The target was an HPr family phosphocarrier protein from an unclassified Arthrobacter, and the binder was a helical miniprotein of 82 residues.

Target sequence: MYTRKATVAASVGLHARPAAVFVRAVNQTGLPVTLTKDGTAIVDGRSLLEVMSADFRHGTVVEIAVGTCDADEKAIRKAVDHLADLLHTDLTDPS

Starting binder sequence: SKEEKELKKEYIEYFKEKTKYIKKLIKKKIKEGDYKLSKEELLEILEAAKIILEEFKNRKKVSLKEFEKVSDIFKDFIKLVQ

Predicted structure:
Amino acid sequence: MYTRKATVAASVGLHARPAAVFVRAVNQTGLPVTLTKDGTAIVDGRSLLEVMSADFRHGTVVEIAVGTCDADEKAIRKAVDHLADLLHTDLTDPS
Amino acid sequence: SKEEKELKKEYIEYFKEKTKYIKKLIKKKIKEGDYKLSKEELLEILEAAKIILEEFKNRKKVSLKEFEKVSDIFKDFIKLVQ
């Protein structure tokens, strides 16, 4: 199972606009992306409500994974790497 | 329970009214040209509010703590638009 750890770079954390940007990117992958922090409950990365409720603050280390699916392993790695890189941005840059 | 279902309906109506208020506020800010965020950013906030409302409606049961968390999210949206 391929996973990546990434640190939330957005100064306000994954709230409001940064959360919406990230969740939109997750949904664009078409994959069942999950997020966890500190071994806590698994958060559905496709759900804006769950992501914002989980309170991923600036500096939080988040583990990004993909649940069970039929997708190609290369596609999963590419998606997870992209999302991890996205977390390292301020999440206010559309590019 | 019946009481929990009726309370959930009240919470849903509350967030529906907040979503309508956010939409009104965004329209006013865009019309007046007095906004700190871009038009795209403002519209993204409205879309996020609609998504959260829909997700909340689809929950089978809700707690007061969940209501308060969602309420705080909507307060943040309003603050960002203002």

The site on the target comprised two stretches, one containing His15, Ala16, Arg17 and Ala20 and the other running from Ser47 to Ser53. It offered the nonpolar side chains of Leu48, Leu49 and Met52 among polar and charged groups, and the binder faced it with its second and third helices. All structures and outcomes described here came from computation, and no affinity was measured. Each step was compared with the parent sequence, meaning the best design up to that point.

The first step, E66M in the binder's third helix, was computed to be favorable. Glu66 had made no steady contact with the target, whereas Met66 packed against the target's Leu49. A flexible, nonpolar side chain probably suited the exposed leucine better than a carboxylate did. Met66 entered the parent sequence.

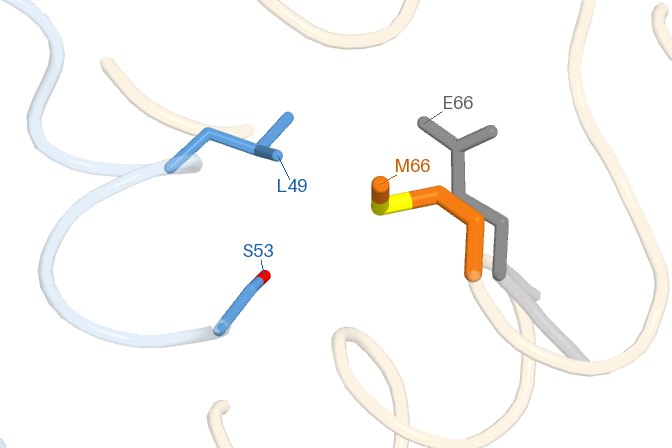
E66M near the target's Leu49 and Ser53, with the old side chain in gray, the new one in orange and target residues in blue. Here and below, any dashes link polar atoms that lie close in one sampled model; a bond that most other predictions lack is treated as absent in the text.

With E55L in the second helix, the design was expected to be a much weaker binder. Glu55 had hydrogen-bonded to the target's Ser47 and to the backbone of Leu48 and Leu49, while also packing against Ser47 and Leu49. Leucine cannot form those bonds, which may explain why the variant could not be placed reliably on the target. Glu55 was kept.

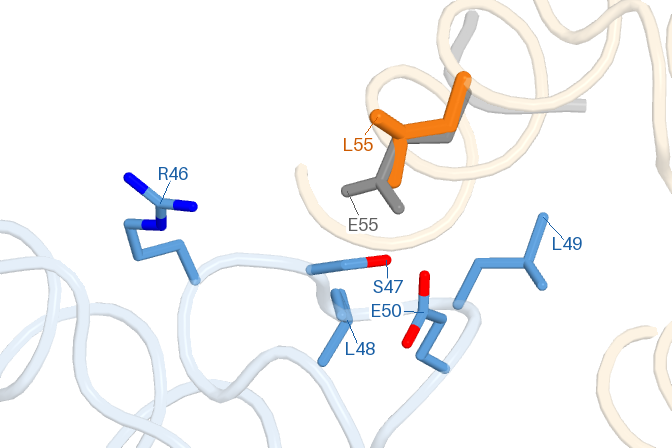
E55L laid onto the earlier design's pose, beside target residues Arg46 to Glu50.

V70T, in the third helix, was computed to be neutral and was not adopted. Threonine has nearly the shape of valine, and it packed against the target's Leu49 as valine had. The binder's Met66 lost its contact with that leucine at no evident cost, so that contact alone may not explain the earlier gain.

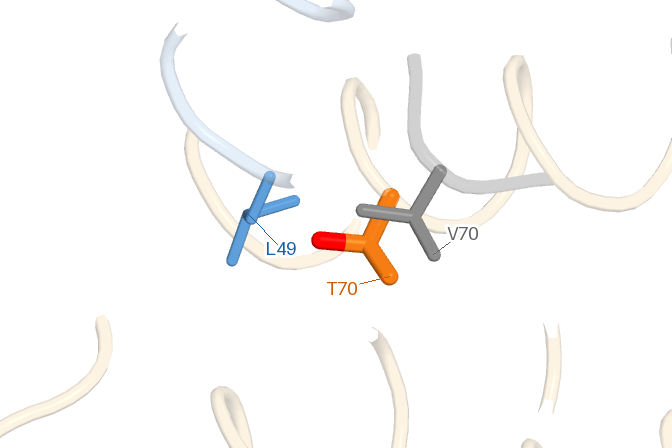
V70T beside the target's Leu49.

Further along the same helix, L80T performed on a par with the parent sequence in silico. Leu80 had only grazed the target's Ala16, and Thr80 made no steady contact, suggesting that there had been little to lose. The change was set aside.

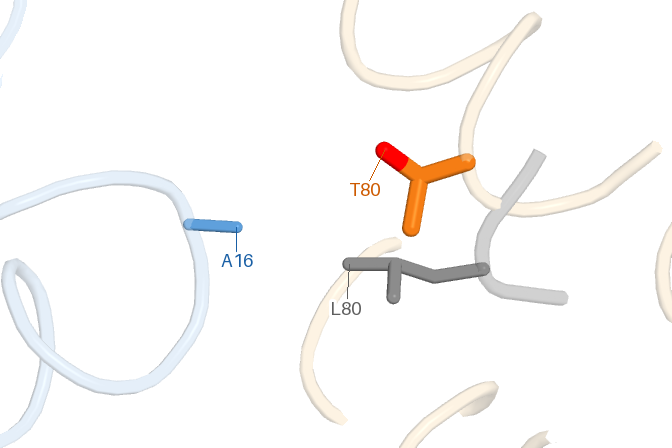
L80T near the target's Ala16.

The next step combined E44K and F56M in the second helix with K69G in the third, and it underperformed severely in silico. The original side chains had lain at the margins of the target's Arg17, Leu49 and Ser53, respectively, and the variant had no dependable binding mode. Lysine near an arginine could be repulsive, and glycine tends to destabilize helices, but no single change could be blamed. None was retained.

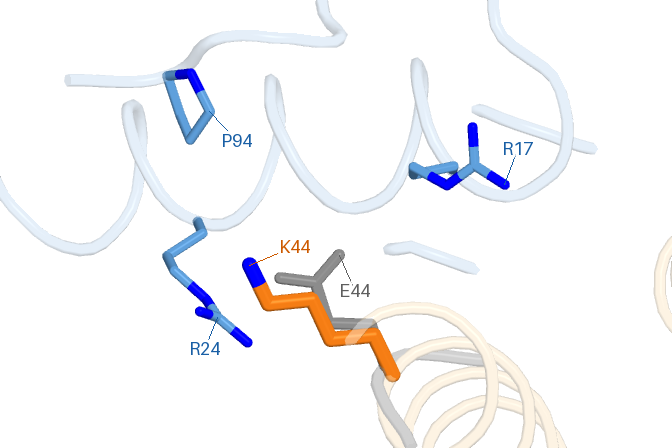
E44K with the target's Arg17, Arg24 and Pro94.

F15L, in the binder's first helix, left the expected binding strength about the same. Neither side chain had a steady contact with the target. The contact between the binder's Met66 and the target's Leu49 again disappeared without apparent penalty, and the parent sequence stood.

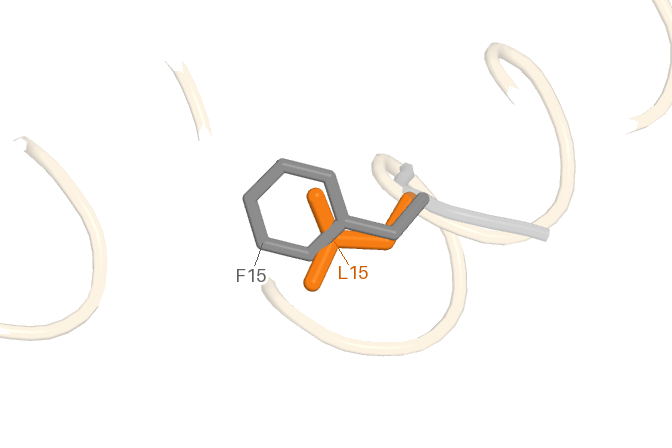
F15L, with no target residue close enough to be drawn.

On its own, F56H was computed to be highly unfavorable. Phe56 had only brushed the target's Leu49, yet with histidine the model found no convincing placement for the binder. So slight a contact did not explain the result. The phenyl ring may instead have supported the binder's own packing next to Glu55, and it was kept.

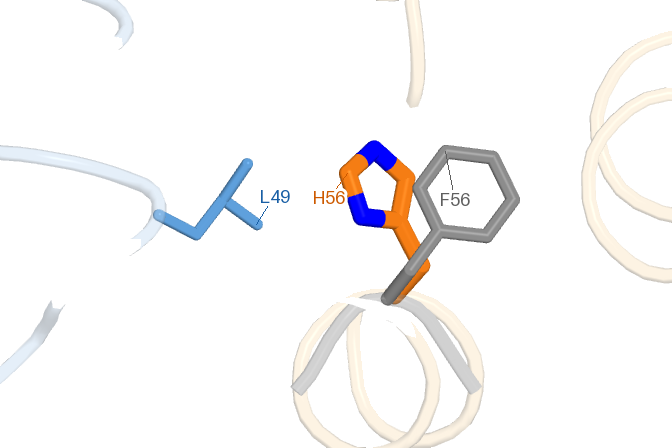
F56H near the target's Leu49.

The E55A variant underperformed the parent sequence by a wide margin in silico and was discarded. Alanine removed the carboxylate that had bonded to the target's Ser47 and the backbone of Leu48 and Leu49, and the complex became uncertain. Since a small side chain fared as poorly as leucine, missing hydrogen bonds were a likelier cause than crowding.

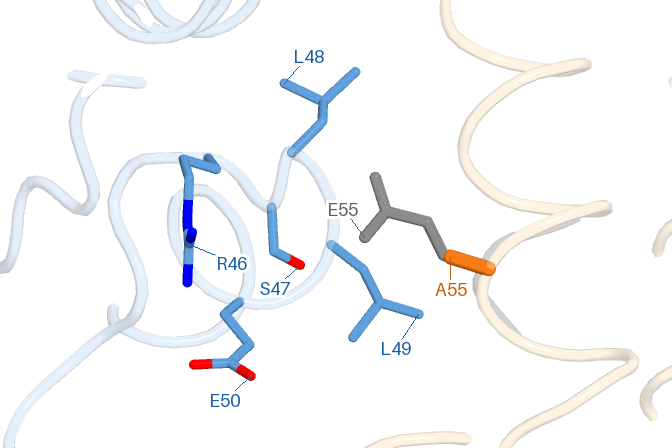
E55A laid onto the earlier design's pose, beside target residues Arg46 to Glu50.

Together, E41L, K69I and L80K gave a design expected to be a weaker binder. Glu41, in the second helix, had packed against the target's Arg17 and formed a salt bridge with it, while Lys69 and Leu80 had made only glancing contact with the target's Ser53 and Ala16. The variant's position on the target was unresolved. Loss of the charge pair was a plausible cause, though it was not isolated, and all three changes were dropped.

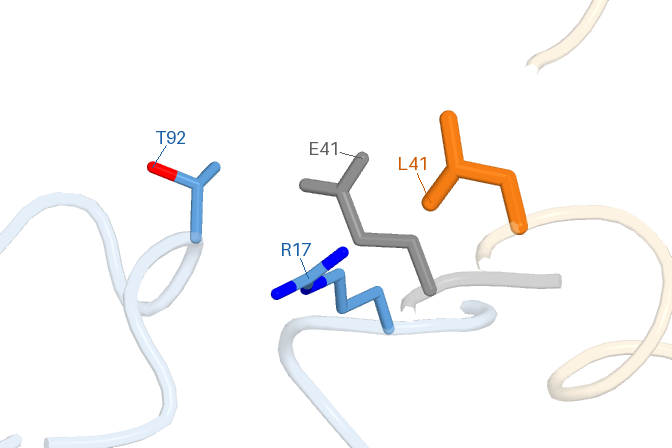
E41L with the target's Arg17 and Thr92.

E44N, I52F and F56V, all in the second helix, were jointly computed to be very unfavorable and were rejected. Ile52 had packed against the target's Leu48 and Leu49, whereas Glu44 and Phe56 had been peripheral to the target's Arg17 and Leu49. No reliable complex emerged. An aromatic ring may have been too bulky at position 52, but the step also removed Phe56, whose replacement had already been costly by itself.

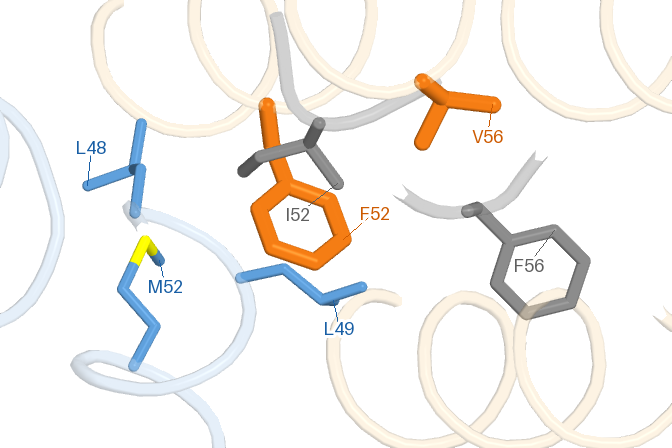
I52F and F56V with the target's Leu48, Leu49 and Met52.

E55I was expected to make the design a far weaker binder. Like leucine and alanine, isoleucine could not reproduce the hydrogen bonds from Glu55 to the target's Ser47 and the backbone of Leu48 and Leu49, and it too left the binding mode undefined. Backbone amides at the start of a helix often lack internal partners, which would make a carboxylate especially suitable here. Glu55 remained.

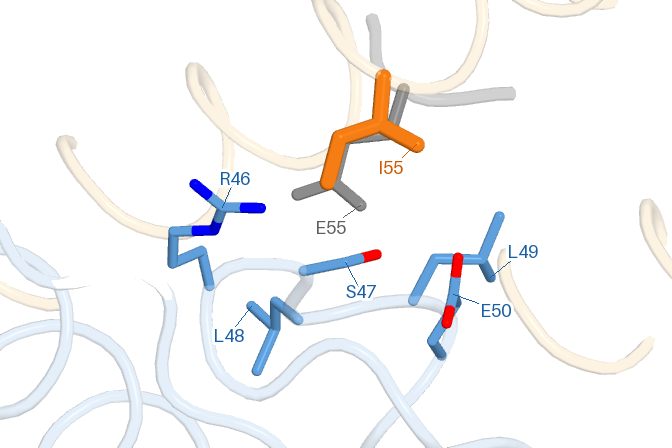
E55I laid onto the earlier design's pose, beside target residues Arg46 to Glu50.

A48I, in the second helix, greatly outperformed the parent sequence in silico. The binder's Ala48 had scarcely reached the target's Leu48, but isoleucine packed against Ala16, Ala20 and Leu48, apparently filling a nonpolar hollow between the two stretches of the site. The binder's Ile52 also gained contact with the target's Met52, and its Arg59 formed a salt bridge with the target's Glu50, although its Val70 loosened from Leu49. Ile48 was carried forward with Met66.

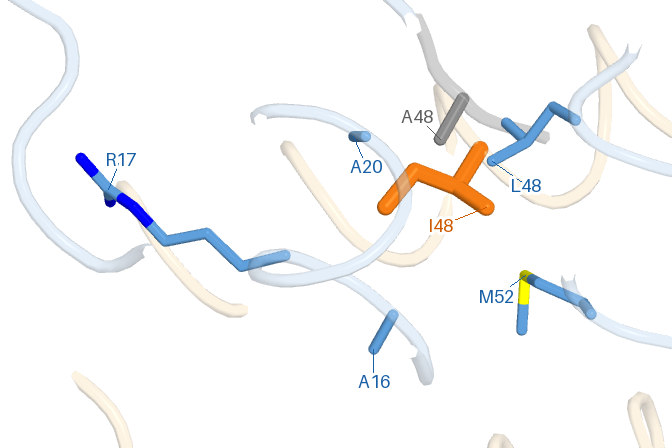
A48I among the target's Ala16, Arg17, Ala20, Leu48 and Met52.

Repeated on this new parent sequence, V70T was again computed to be neutral. Val70 now lay at the fringe of the target's Leu49 and Ser53, and Thr70 packed against Leu49. Meanwhile, the binder's Ile52 and Arg59 lost their packing on the target's Met52 and Leu49, respectively, so the effects may have canceled. Valine was kept.

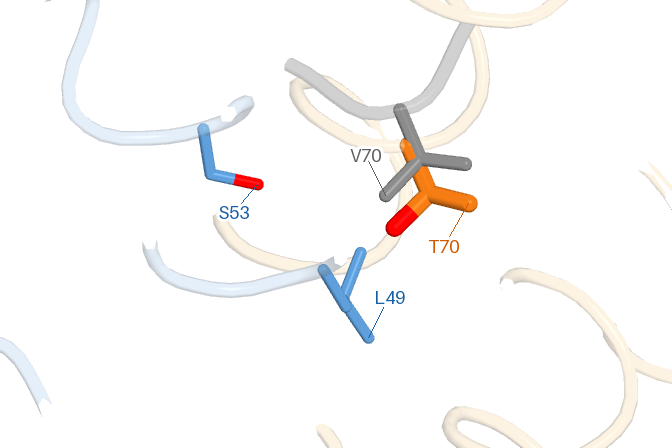
V70T with the target's Leu49 and Ser53.

The charge reversal E10K made no appreciable difference in silico and was not taken up. Neither residue at this first-helix position engaged the target steadily, consistent with a location away from the interface.

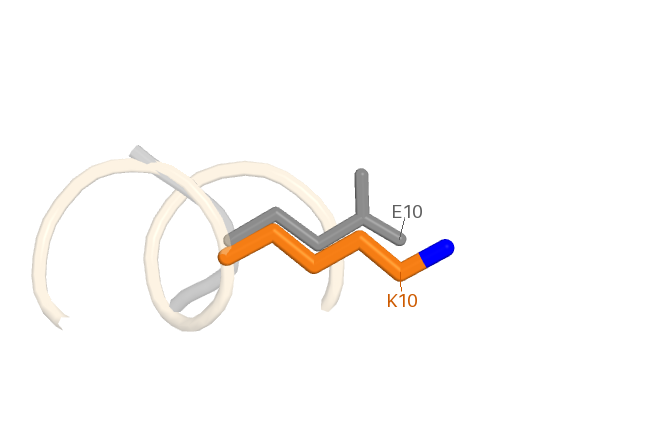
E10K, with no target residue near enough to be shown.

A step combining E44D, V70T and F77L was computed to be strongly unfavorable. In the parent sequence, Glu44 now packed against the target's Arg17 and formed a salt bridge with it, Val70 skirted Leu49 and Ser53, and Phe77 of the third helix packed against Ala16 and Met52. The variant could not be positioned with confidence. V70T alone had been harmless, so the cost presumably involved the other changes or their combination. The parent sequence was unchanged.

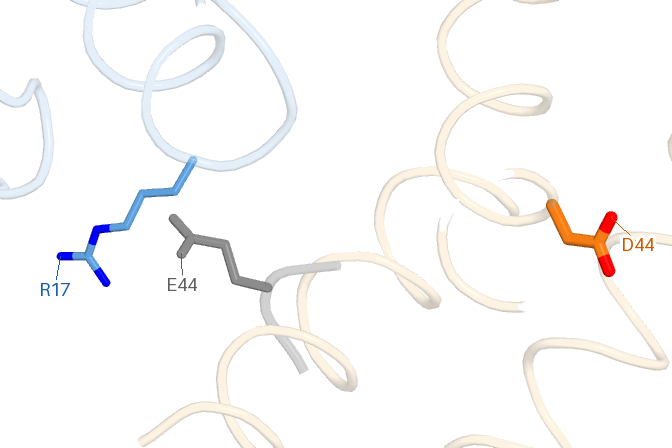
E44D laid onto the earlier design's pose, beside the target's Arg17.

In the third helix, I73L underperformed in silico. Ile73 had packed against the target's His15 and Met52, whereas leucine reached only Met52. The binder's Ile52, Arg59 and Lys69 also lost packing on the target's Met52, Leu49 and Ser53, respectively. Because the two isomers are equal in size, the difference probably lay in where the side chain branched. Ile73 was retained.

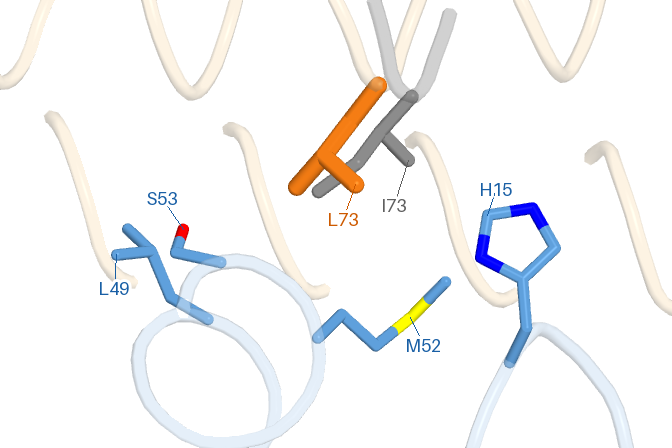
I73L with the target's His15, Leu49, Met52 and Ser53.

The R59W variant, altered in the loop after the second helix, was expected to be a weaker binder. Arg59 had packed against the target's Leu49 and paired with Glu50. Tryptophan packed against both but could not form the salt bridge, and the binder's Lys69 lost contact with the target's Ser53. The added nonpolar surface seemed a poor exchange for the charge, and arginine stayed.

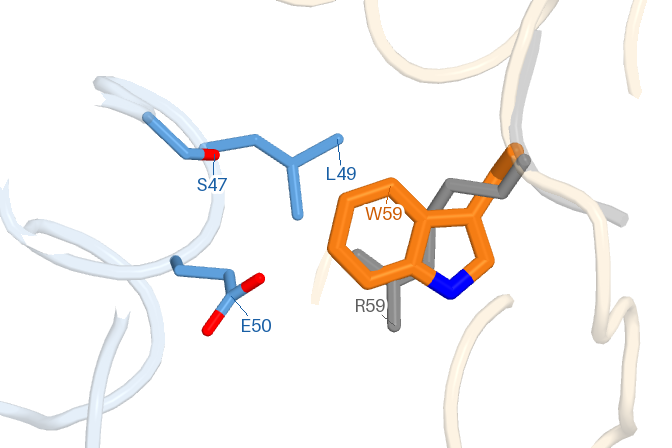
R59W with the target's Ser47, Leu49 and Glu50.

I48V was computed to be markedly unfavorable. Although only one carbon smaller than isoleucine, valine lost the target's Ala16 and Ala20 and retained only Leu48. Together with the result for alanine, this suggested that position 48 needed enough reach to span the hollow. Ile48 was kept.

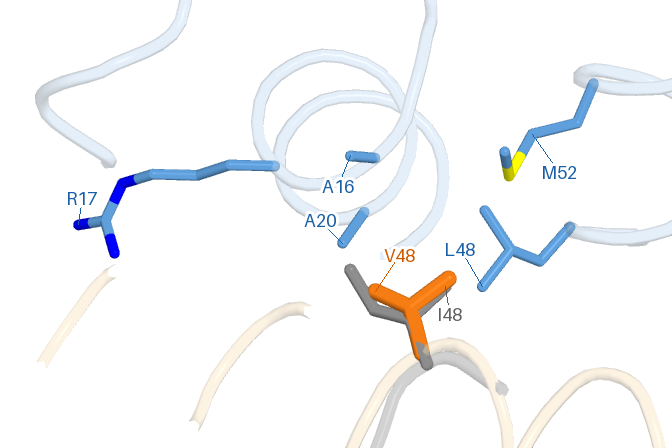
I48V among the target's Ala16, Arg17, Ala20, Leu48 and Met52.

The combination of E44D, I45T and F77L outperformed the parent sequence in silico and was adopted. Asp44 kept the salt bridge to the target's Arg17 without the packing of Glu44, and the binder's Glu40 gained a salt bridge to the same arginine. Leu77 gave up the target's Met52 and only grazed Ala16, while position 45, in the second helix, had no steady target contact before or after. The binder's Val70 regained Leu49, but its Ile52 and Arg59 lost packing on the target's Met52 and Leu49, respectively.

E44D and F77L had fared very poorly alongside V70T, so their effect appeared to depend on context. Thr45 may have altered how the helices settled, but the contacts did not explain the reversal, and no change could be credited individually.

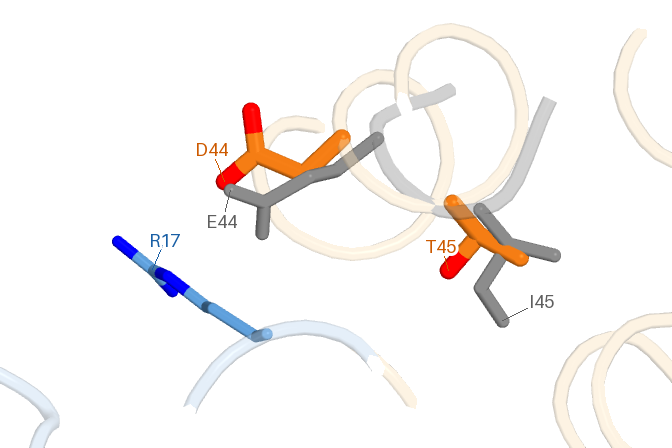
E44D and I45T near the target's Arg17.

That variant was the best design overall. It carried E44D, I45T, A48I, E66M and F77L, had a confidently predicted interface, and was expected to be a much stronger binder than the starting design.

Final binder sequence: SKEEKELKKEYIEYFKEKTKYIKKLIKKKIKEGDYKLSKEELLDTLEIAKIILEEFKNRKKVSLKMFEKVSDIFKDLIKLVQ

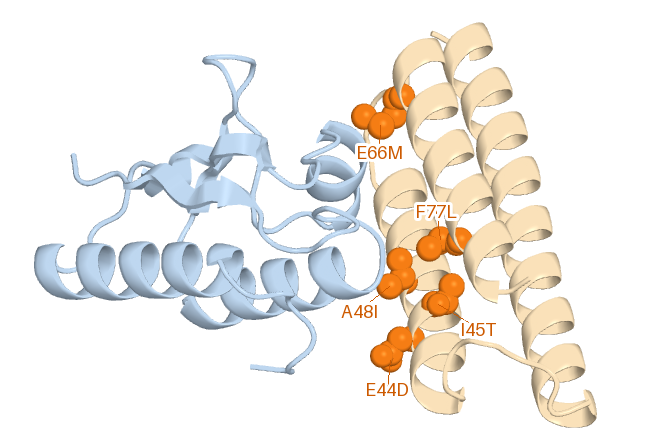
The final complex, with the target in pale blue, the binder in pale orange and the side chains that differ from the start as orange spheres.

For this target, the predictions favored a closely fitted nonpolar center bordered by specific polar partners. The clearest preferences were for isoleucine at binder position 48, reaching the target's Ala16, Ala20, Leu48 and Met52, and for glutamate at position 55, bonding to Ser47 and the backbone of Leu48 and Leu49. In the final model, the binder's Ile51, Ile52, Met66 and Val70 covered the two target leucines, and its Ile73 covered Met52. At the edges, acidic binder residues at positions 40 and 44 met the target's Arg17, and Arg59 met Glu50. The binder's Asp76 also hydrogen-bonded to the target's His15, although this was never tested by substitution.

The predictions disfavored nonpolar replacements for Glu55, smaller side chains at position 48, leucine at 73 and tryptophan at 59. They also argued for keeping Phe56 despite its slight contact with the target, whereas binder positions 10, 15, 70 and 80 tolerated the single changes tried.